# Nanobody mutations against Na(+)-translocating NADH-quinone reductase subunit F

The target is Na(+)-translocating NADH-quinone reductase subunit F from Negativicutes.

Target sequence: MPQLMTKEEIHEFGLQILSRYLEANAYEIEMMHPNMQMFPHIIAKKNGQLVFIIAATDVYPNKGSFADSEKAALLENAAKFDAQAACAYLGIANAAGAKAKDKELCGKAYKNANFLTDFGGLEFIYFKD

Starting nanobody, numbered sequentially rather than by an antibody scheme: QVQLQESGGGLVQAGGSLRLSCAASGRTSGIVLMGWFRQAPGTEREFVAAIFTDSGSTYYADSVKGRFTISIDKAKNTVYLQMNSLKPEDTAVYYCAALVLREGSFPTIYWGQGTQVTVSS

All structures and outcomes here are computational predictions of the interface, not measurements.

## L33A/F52V/L101F/S105G

In the starting nanobody, Leu33 in CDR1 touches target Phe81, and Phe52 in CDR2 rests against target Glu30, Ile43 and Leu50. In CDR3, Leu101 meets target Met31 and Met38, while Ser105 grazes the target's Gln37–Phe39 loop.

The mutated design ranks far worse than the start, with no reliable placement on the target. Shrinking two hydrophobic side chains may cost too much packing, though no mutation is isolated.

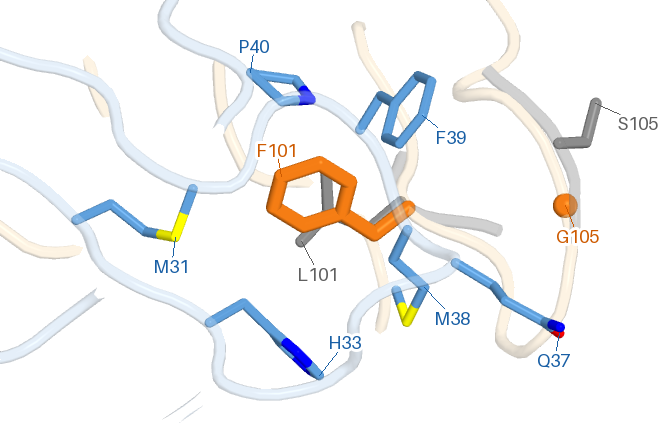
L101F and S105G, with old side chains in gray, new ones in orange and target residues, including Met31, Gln37 and Met38, in blue. Here and below, any dashes link polar atoms that lie close in one sampled model; a bond that most other predictions lack is treated as absent in the text.

## F52N/S55H/S57D/Y59K

These mutations replace four CDR2 residues: Phe52 on its largely hydrophobic patch, Ser55 near target Glu30, Ser57 hydrogen-bonded to that glutamate, and Tyr59 against target Lys45 and Leu50.

Predicted binding is much weaker, and the pose is uncertain. Like charges may repel, with binder Asp57 near target Glu30 and binder Lys59 near target Lys45.

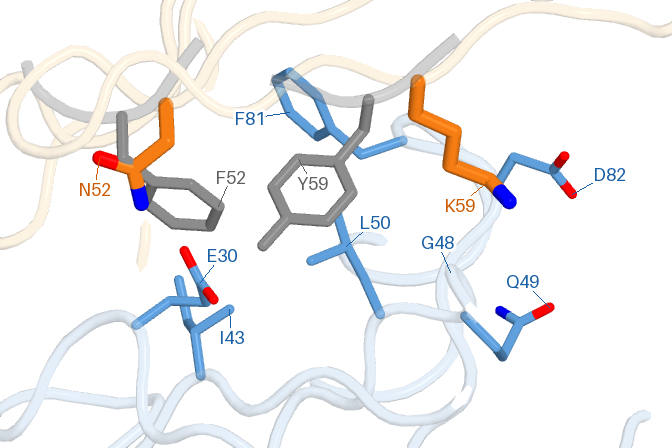
Y59K and F52N with target Glu30, Ile43 and Leu50.

## F52W

Binder Phe52, which touches target Glu30, Ile43 and Leu50, becomes tryptophan.

This alone puts the design far behind in the prediction. No dependable complex emerges, suggesting that the site cannot accommodate the larger double ring.

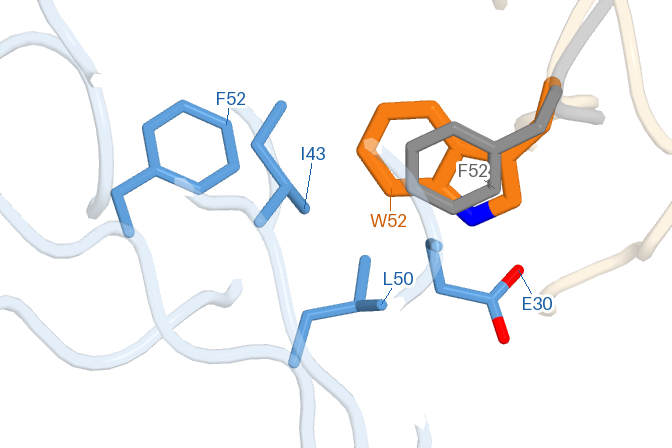
F52W beside the target's Glu30, Ile43, Leu50 and Phe52.

## F52Y/F106V/P107I/I109V

Binder Phe52 gains a hydroxyl, and three CDR3 residues change. Of these, Phe106 lies against target Phe39, Glu70, Ala73 and Leu74, Pro107 against target Pro40 and Asn77, and Ile109 against target Lys80 and Phe81.

The design ranks far worse and cannot be placed with confidence. The smaller valines may cover the target helix poorly, or the hydroxyl may be hard to bury.

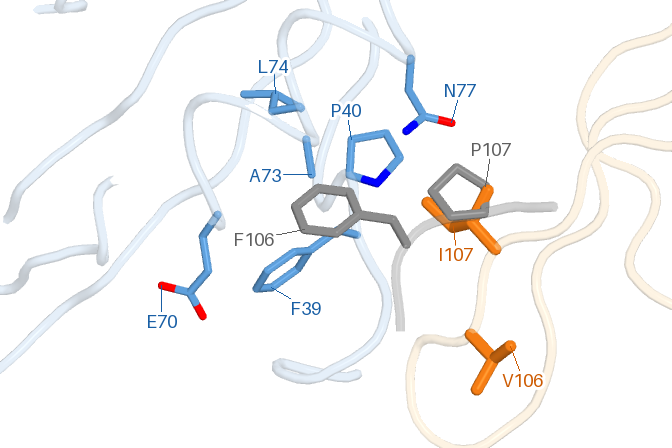
P107I and F106V, overlaid on the earlier pose, with target Phe39, Pro40, Ala73 and Asn77.

## F52I/S105D/I109Q

Binder Phe52, against target Glu30, Ile43 and Leu50, becomes isoleucine. Aspartate replaces Ser105 at the edge of the target loop, and glutamine replaces Ile109 on target Lys80 and Phe81.

Predicted binding is far weaker, without a trustworthy pose. A charge beside the loop or a polar amide on target Phe81 could be costly, but the effects cannot be separated.

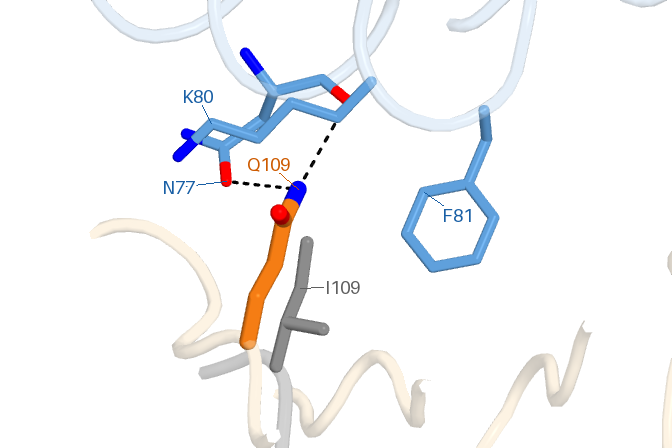
I109Q with target Asn77, Lys80 and Phe81.

## L33W/F52K/L99W/R102F

Tryptophans replace binder Leu33, on target Phe81, and Leu99, on target Phe52 and Phe81. The binder's own Phe52 becomes lysine, and Arg102, which skims target Gln37 and Met38, becomes phenylalanine.

The design comes out far behind in the prediction, its position unresolved. Two bulky rings probably crowd the target's aromatic patch, while lysine brings charge to a hydrophobic surface.

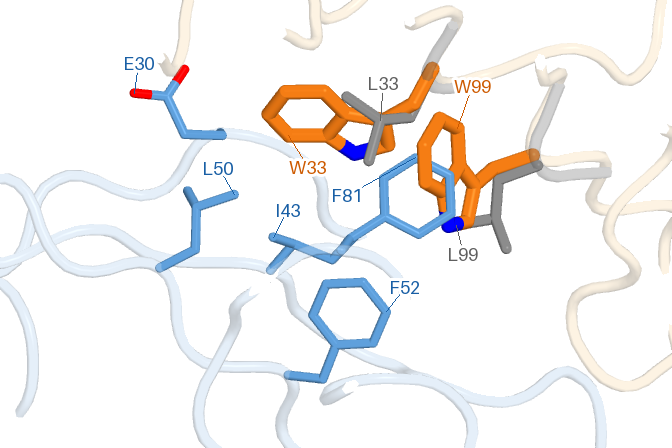
L99W and L33W, overlaid on the earlier pose, with target Ile43, Phe52 and Phe81.

## Y59W/L99I/F106I/I109T

Binder Tyr59 touches target Lys45 and Leu50. In CDR3, Leu99 and Ile109 share target Phe81, and Phe106 spans target Phe39 and the neighbouring helix.

Replacing all four ranks far worse and yields no credible pose. The new CDR3 side chains all branch close to the backbone and may fit the surface less well.

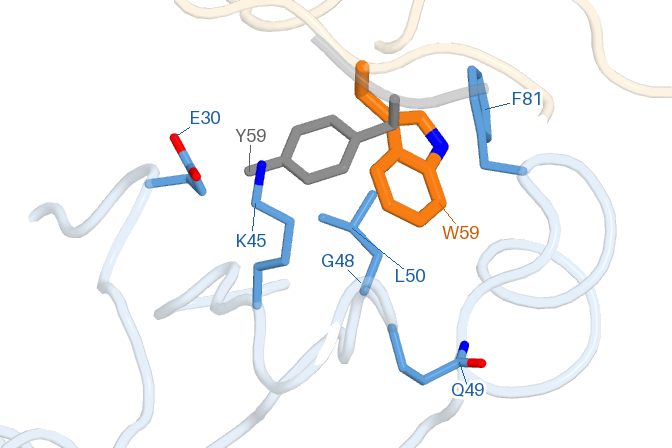
Y59W with target Lys45, Gly48 and Leu50.

## S105G

Binder Ser105, in only marginal contact with target Gln37, Met38 and Phe39, loses its side chain.

Predicted binding is stronger, making this the best design so far. Gly105 forms backbone-to-backbone hydrogen bonds with target Gln37 and Phe39, probably because its small size and flexibility let the two loops lie together. S105G is carried forward.

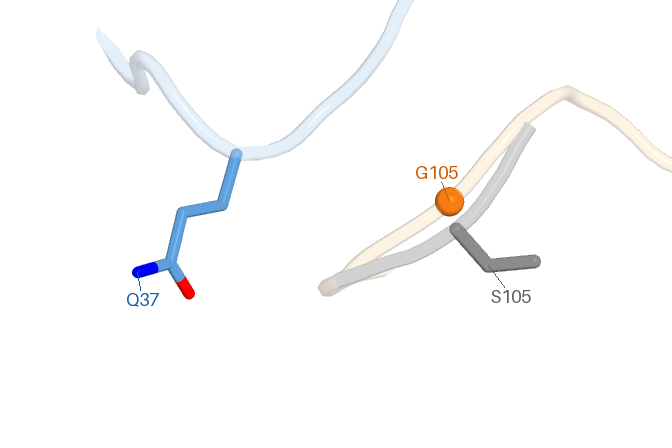
S105G beside target Gln37.

## Y59F/L101F/I109P

In the S105G design, binder Tyr59 touches target Leu50, Leu101 touches target Met31 and Met38, and Ile109 touches target Lys80 and Phe81.

The triple mutant ranks far worse. Binder Phe59 keeps its contact, and Phe101 adds target His33, Pro40 and Ile43. However, binder Pro109 only grazes target Lys80, and Pro107 leaves target Asn77. Lost packing on the helix may outweigh the gains.

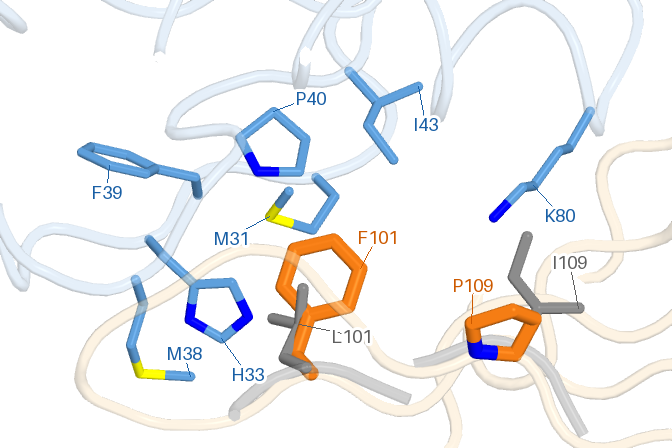
L101F and I109P with target Met31, His33, Met38 and Lys80.

## S57H/L101A/I109R

Before mutation, binder Ser57 hydrogen-bonds to target Glu30, Leu101 meets target Met31 and Met38, and Ile109 covers target Lys80 and Phe81.

This design falls well behind in the prediction, with no settled pose. Alanine offers little to the methionines, and arginine may be repelled by target Lys80.

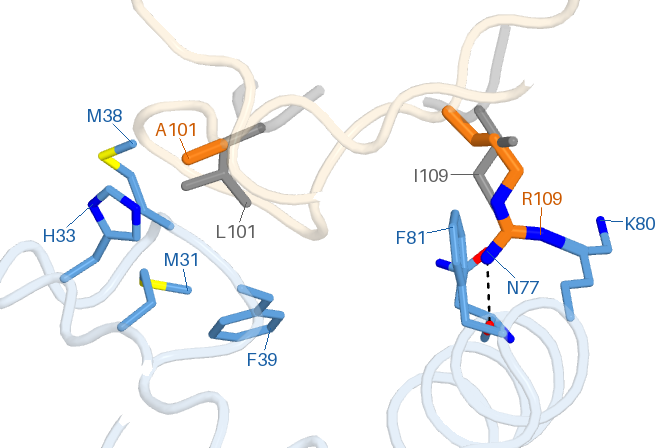
I109R and L101A with target Met31, Met38, Lys80 and Phe81.

## Y59F/E103F/F106W

Binder Tyr59 rests on target Leu50, while Glu103 hydrogen-bonds to target Asn35 and touches Met38. Binder Phe106 contacts target Phe39, Glu70, Ala73, Leu74 and Asn77.

With the mutations, predicted binding is weaker. Binder Phe59 adds target Glu30 and Lys45, and Trp106 reaches target Pro40 and Ile54. Yet Phe103 merely leans on target Asn35, and Pro107 again loses target Asn77. Those lost interactions may matter more than the added aromatic surface.

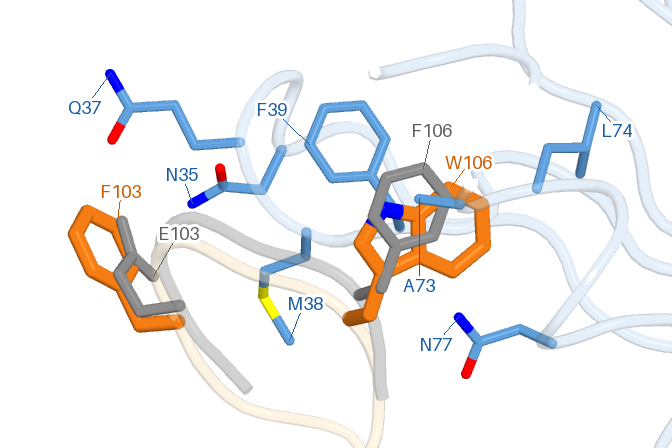
F106W and E103F with target Asn35, Phe39, Ala73 and Asn77.

## F52I/F106P/P107A

Three binder residues shrink: Phe52 on target Glu30, Ile43 and Leu50, Phe106 between target Phe39 and the helix, and Pro107 on target Pro40 and Asn77.

The design comes out ahead in the prediction, and all three mutations join S105G. Binder Ile52 retains only target Glu30, and Pro106 only target Phe39 and Ala73. However, the Ala107 backbone now hydrogen-bonds to target Asn77 and to the backbone of target Phe39. Elsewhere, binder Leu33 gains target Phe52, Phe47 gains target Phe81, and Ser55 bonds to target Glu30. Moving the proline plausibly helps by freeing a backbone NH at 107, though no mutation can be credited alone.

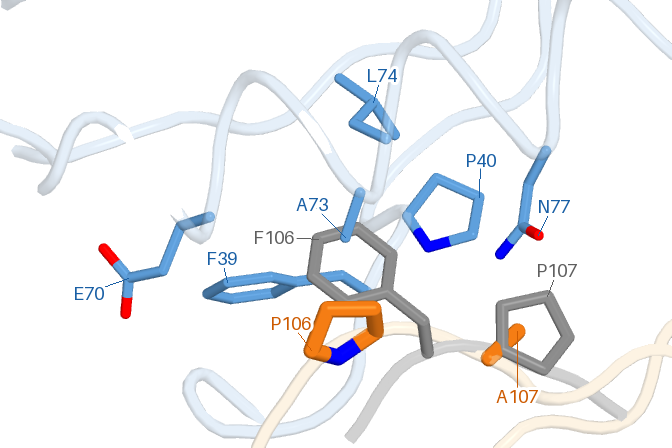
F106P and P107A with target Phe39, Pro40, Ala73 and Asn77.

## I52L/G104Q/I109L

Binder Ile52 touches target Glu30, Gly104 pairs with the backbone of target Gln37, and Ile109 meets target Asn77, Lys80 and Phe81.

Predicted binding is essentially unchanged, so the mutations are not kept. Binder Leu52 reaches target Ile43 and Leu50, but Gln104 trades the hydrogen bond for packing, and Leu109 loses target Asn77. Gains and losses may cancel.

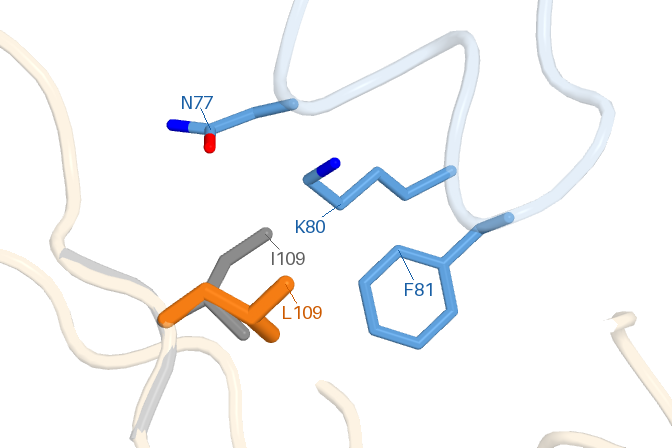
I109L with target Asn77, Lys80 and Phe81.

## R102Q

Glutamine replaces binder Arg102, which only brushes target Gln37 and Met38.

The design ranks about level with the best design so far, which stays. Gln102 is equally peripheral, suggesting that the charge matters little, although binder Pro106 slips off target Phe39.

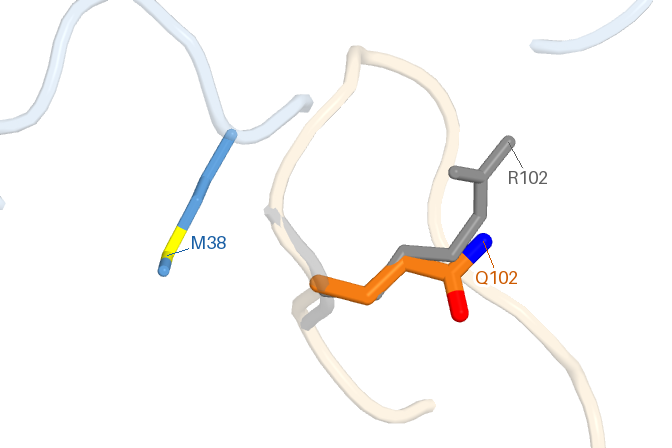
R102Q beside target Met38.

## G35L

Gly35 in the binder's CDR1, scarcely in contact with target Phe81, becomes leucine.

Predicted binding is much weaker. Leu35 does reach that ring, but binder Phe47 loses it and Leu99 loses target Asn77. Glycine probably leaves room that target Phe81 needs to settle among the surrounding side chains.

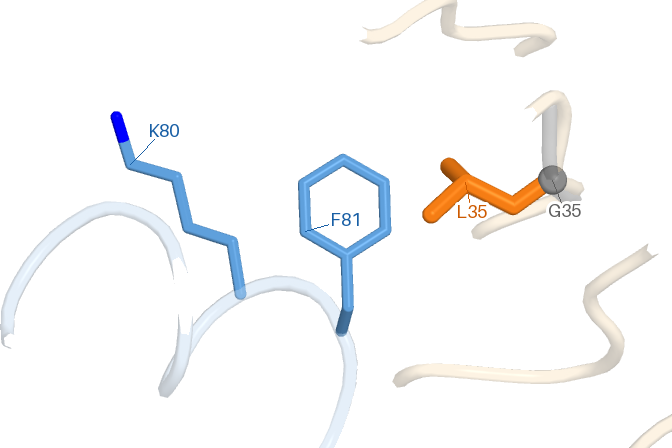
G35L with target Lys80 and Phe81.

## I52N/Y59D/L101W/R102M

Here binder Ile52 touches target Glu30, Tyr59 touches target Lys45 and Leu50, and Leu101 touches target His33. Binder Arg102 remains at the fringe of the target loop.

The combination ranks far worse. Binder Asn52 bonds to the backbone of target Glu30, Asp59 keeps only target Leu50, Trp101 adds target Met31 and Met38, and Met102 stays peripheral. Binder Ser55 loses its bond to target Glu30, while Thr58 gains one to target Lys45. These contacts do not readily explain so large a drop.

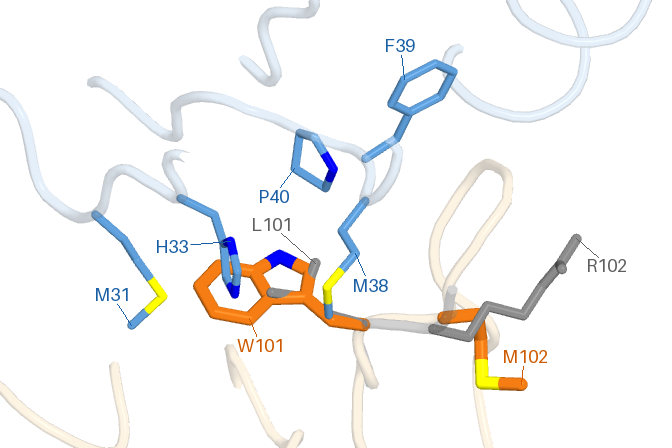
L101W and R102M with target Met31, His33 and Met38.

## V32P/L33I/Y59T/R102Q

In the binder's CDR1, Val32 touches target Met31, and Leu33 touches target Phe52 and Phe81. Binder Tyr59 lies on target Lys45 and Leu50, and Arg102 skirts target Gln37 and Met38.

This design ranks better, and all four mutations are kept. Binder Pro32 and Ile33 both add target Ile43, Thr59 retains target Leu50, and Gln102 stays marginal. Binder Ile52 also reaches target Leu50 and Ser57 bonds to target Lys45, although Ala107 loses its bond to target Phe39. Since R102Q alone changes little, the gain probably reflects a closer fit of CDR1 and CDR2 against the target strands.

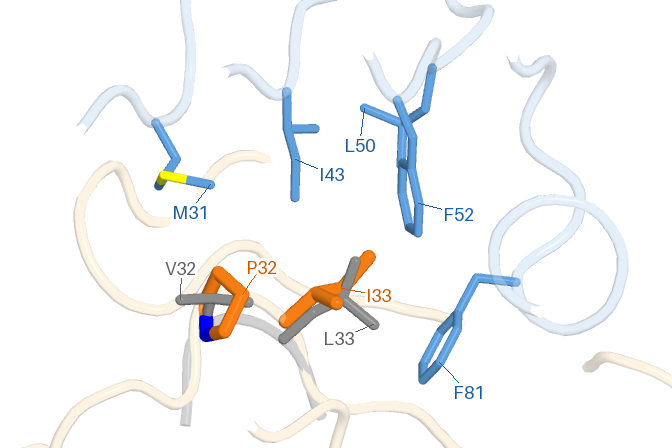
L33I and V32P with target Met31, Ile43, Phe52 and Phe81.

## P32F/A97W/E103Y

Aromatic residues replace binder Pro32, on target Met31 and Ile43, Ala97, just within reach of target Phe81, and Glu103, which bonds to target Asn35 and touches Met38.

The design comes out far behind in the prediction and has no reliable pose. Tryptophan may crowd target Phe81, as leucine at binder position 35 appears to, though either other mutation could contribute.

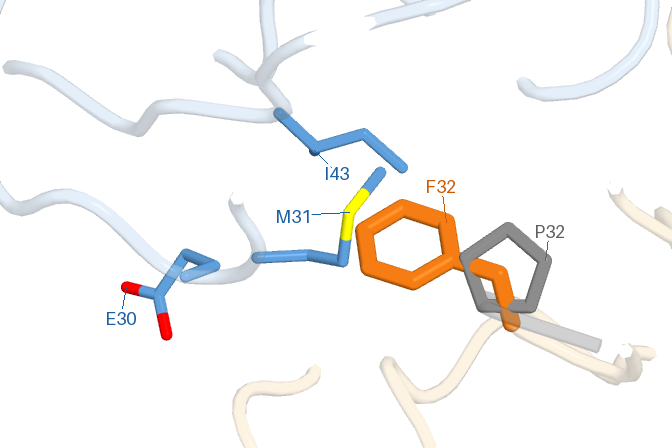
P32F, overlaid on the earlier pose, with target Glu30, Met31 and Ile43.

## The final design and what the predictions favor

The best design overall carries V32P/L33I/F52I/Y59T/R102Q/S105G/F106P/P107A. It ranks far better than the start, with a confidently predicted interface.

Final sequence: QVQLQESGGGLVQAGGSLRLSCAASGRTSGIPIMGWFRQAPGTEREFVAAIITDSGSTTYADSVKGRFTISIDKAKNTVYLQMNSLKPEDTAVYYCAALVLQEGGPATIYWGQGTQVTVSS

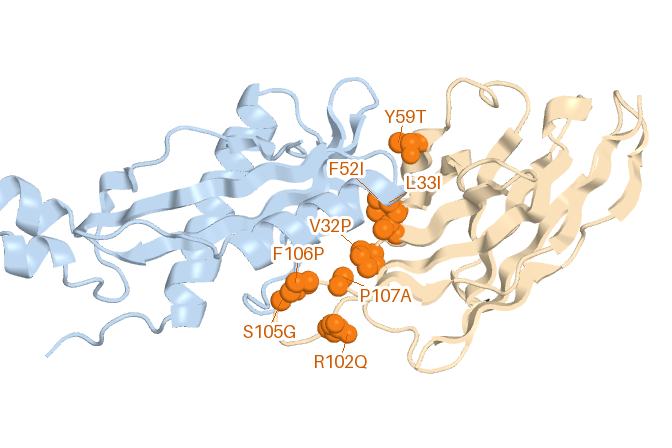
The final complex, with the target in pale blue, the binder in pale orange and side chains that differ from the start as orange spheres.

The predictions favor a hydrophobic cradle for target Phe81, built from binder Ile33, Leu99 and Ile109 with framework Phe37 and Phe47. Binder position 35 does better small, and perhaps 97 too.

Against the target strands, they favor compact side chains: binder Pro32, Ile33, Ile52 and Thr59 together cover target Met31, Ile43, Leu50 and Phe52. Alongside, binder Ser55, Ser57 and the Thr58 backbone supply hydrogen bonds to target Glu30 or Lys45.

Along the target loop, backbone fit appears to count most. Binder Gly104 and Gly105 pair with the target backbone, Glu103 bonds to target Asn35, and Leu101 touches target Met38. Binder Pro106 and Ala107 bridge to the helix at target Ala73 and Asn77.

The predictions disfavor tryptophan at binder position 52 and added bulk around target Phe81. Polar residues at 52 or 109 and charges at 59 also fare poorly, though they appear only alongside other mutations. Larger side chains often add contacts here without improving predicted binding.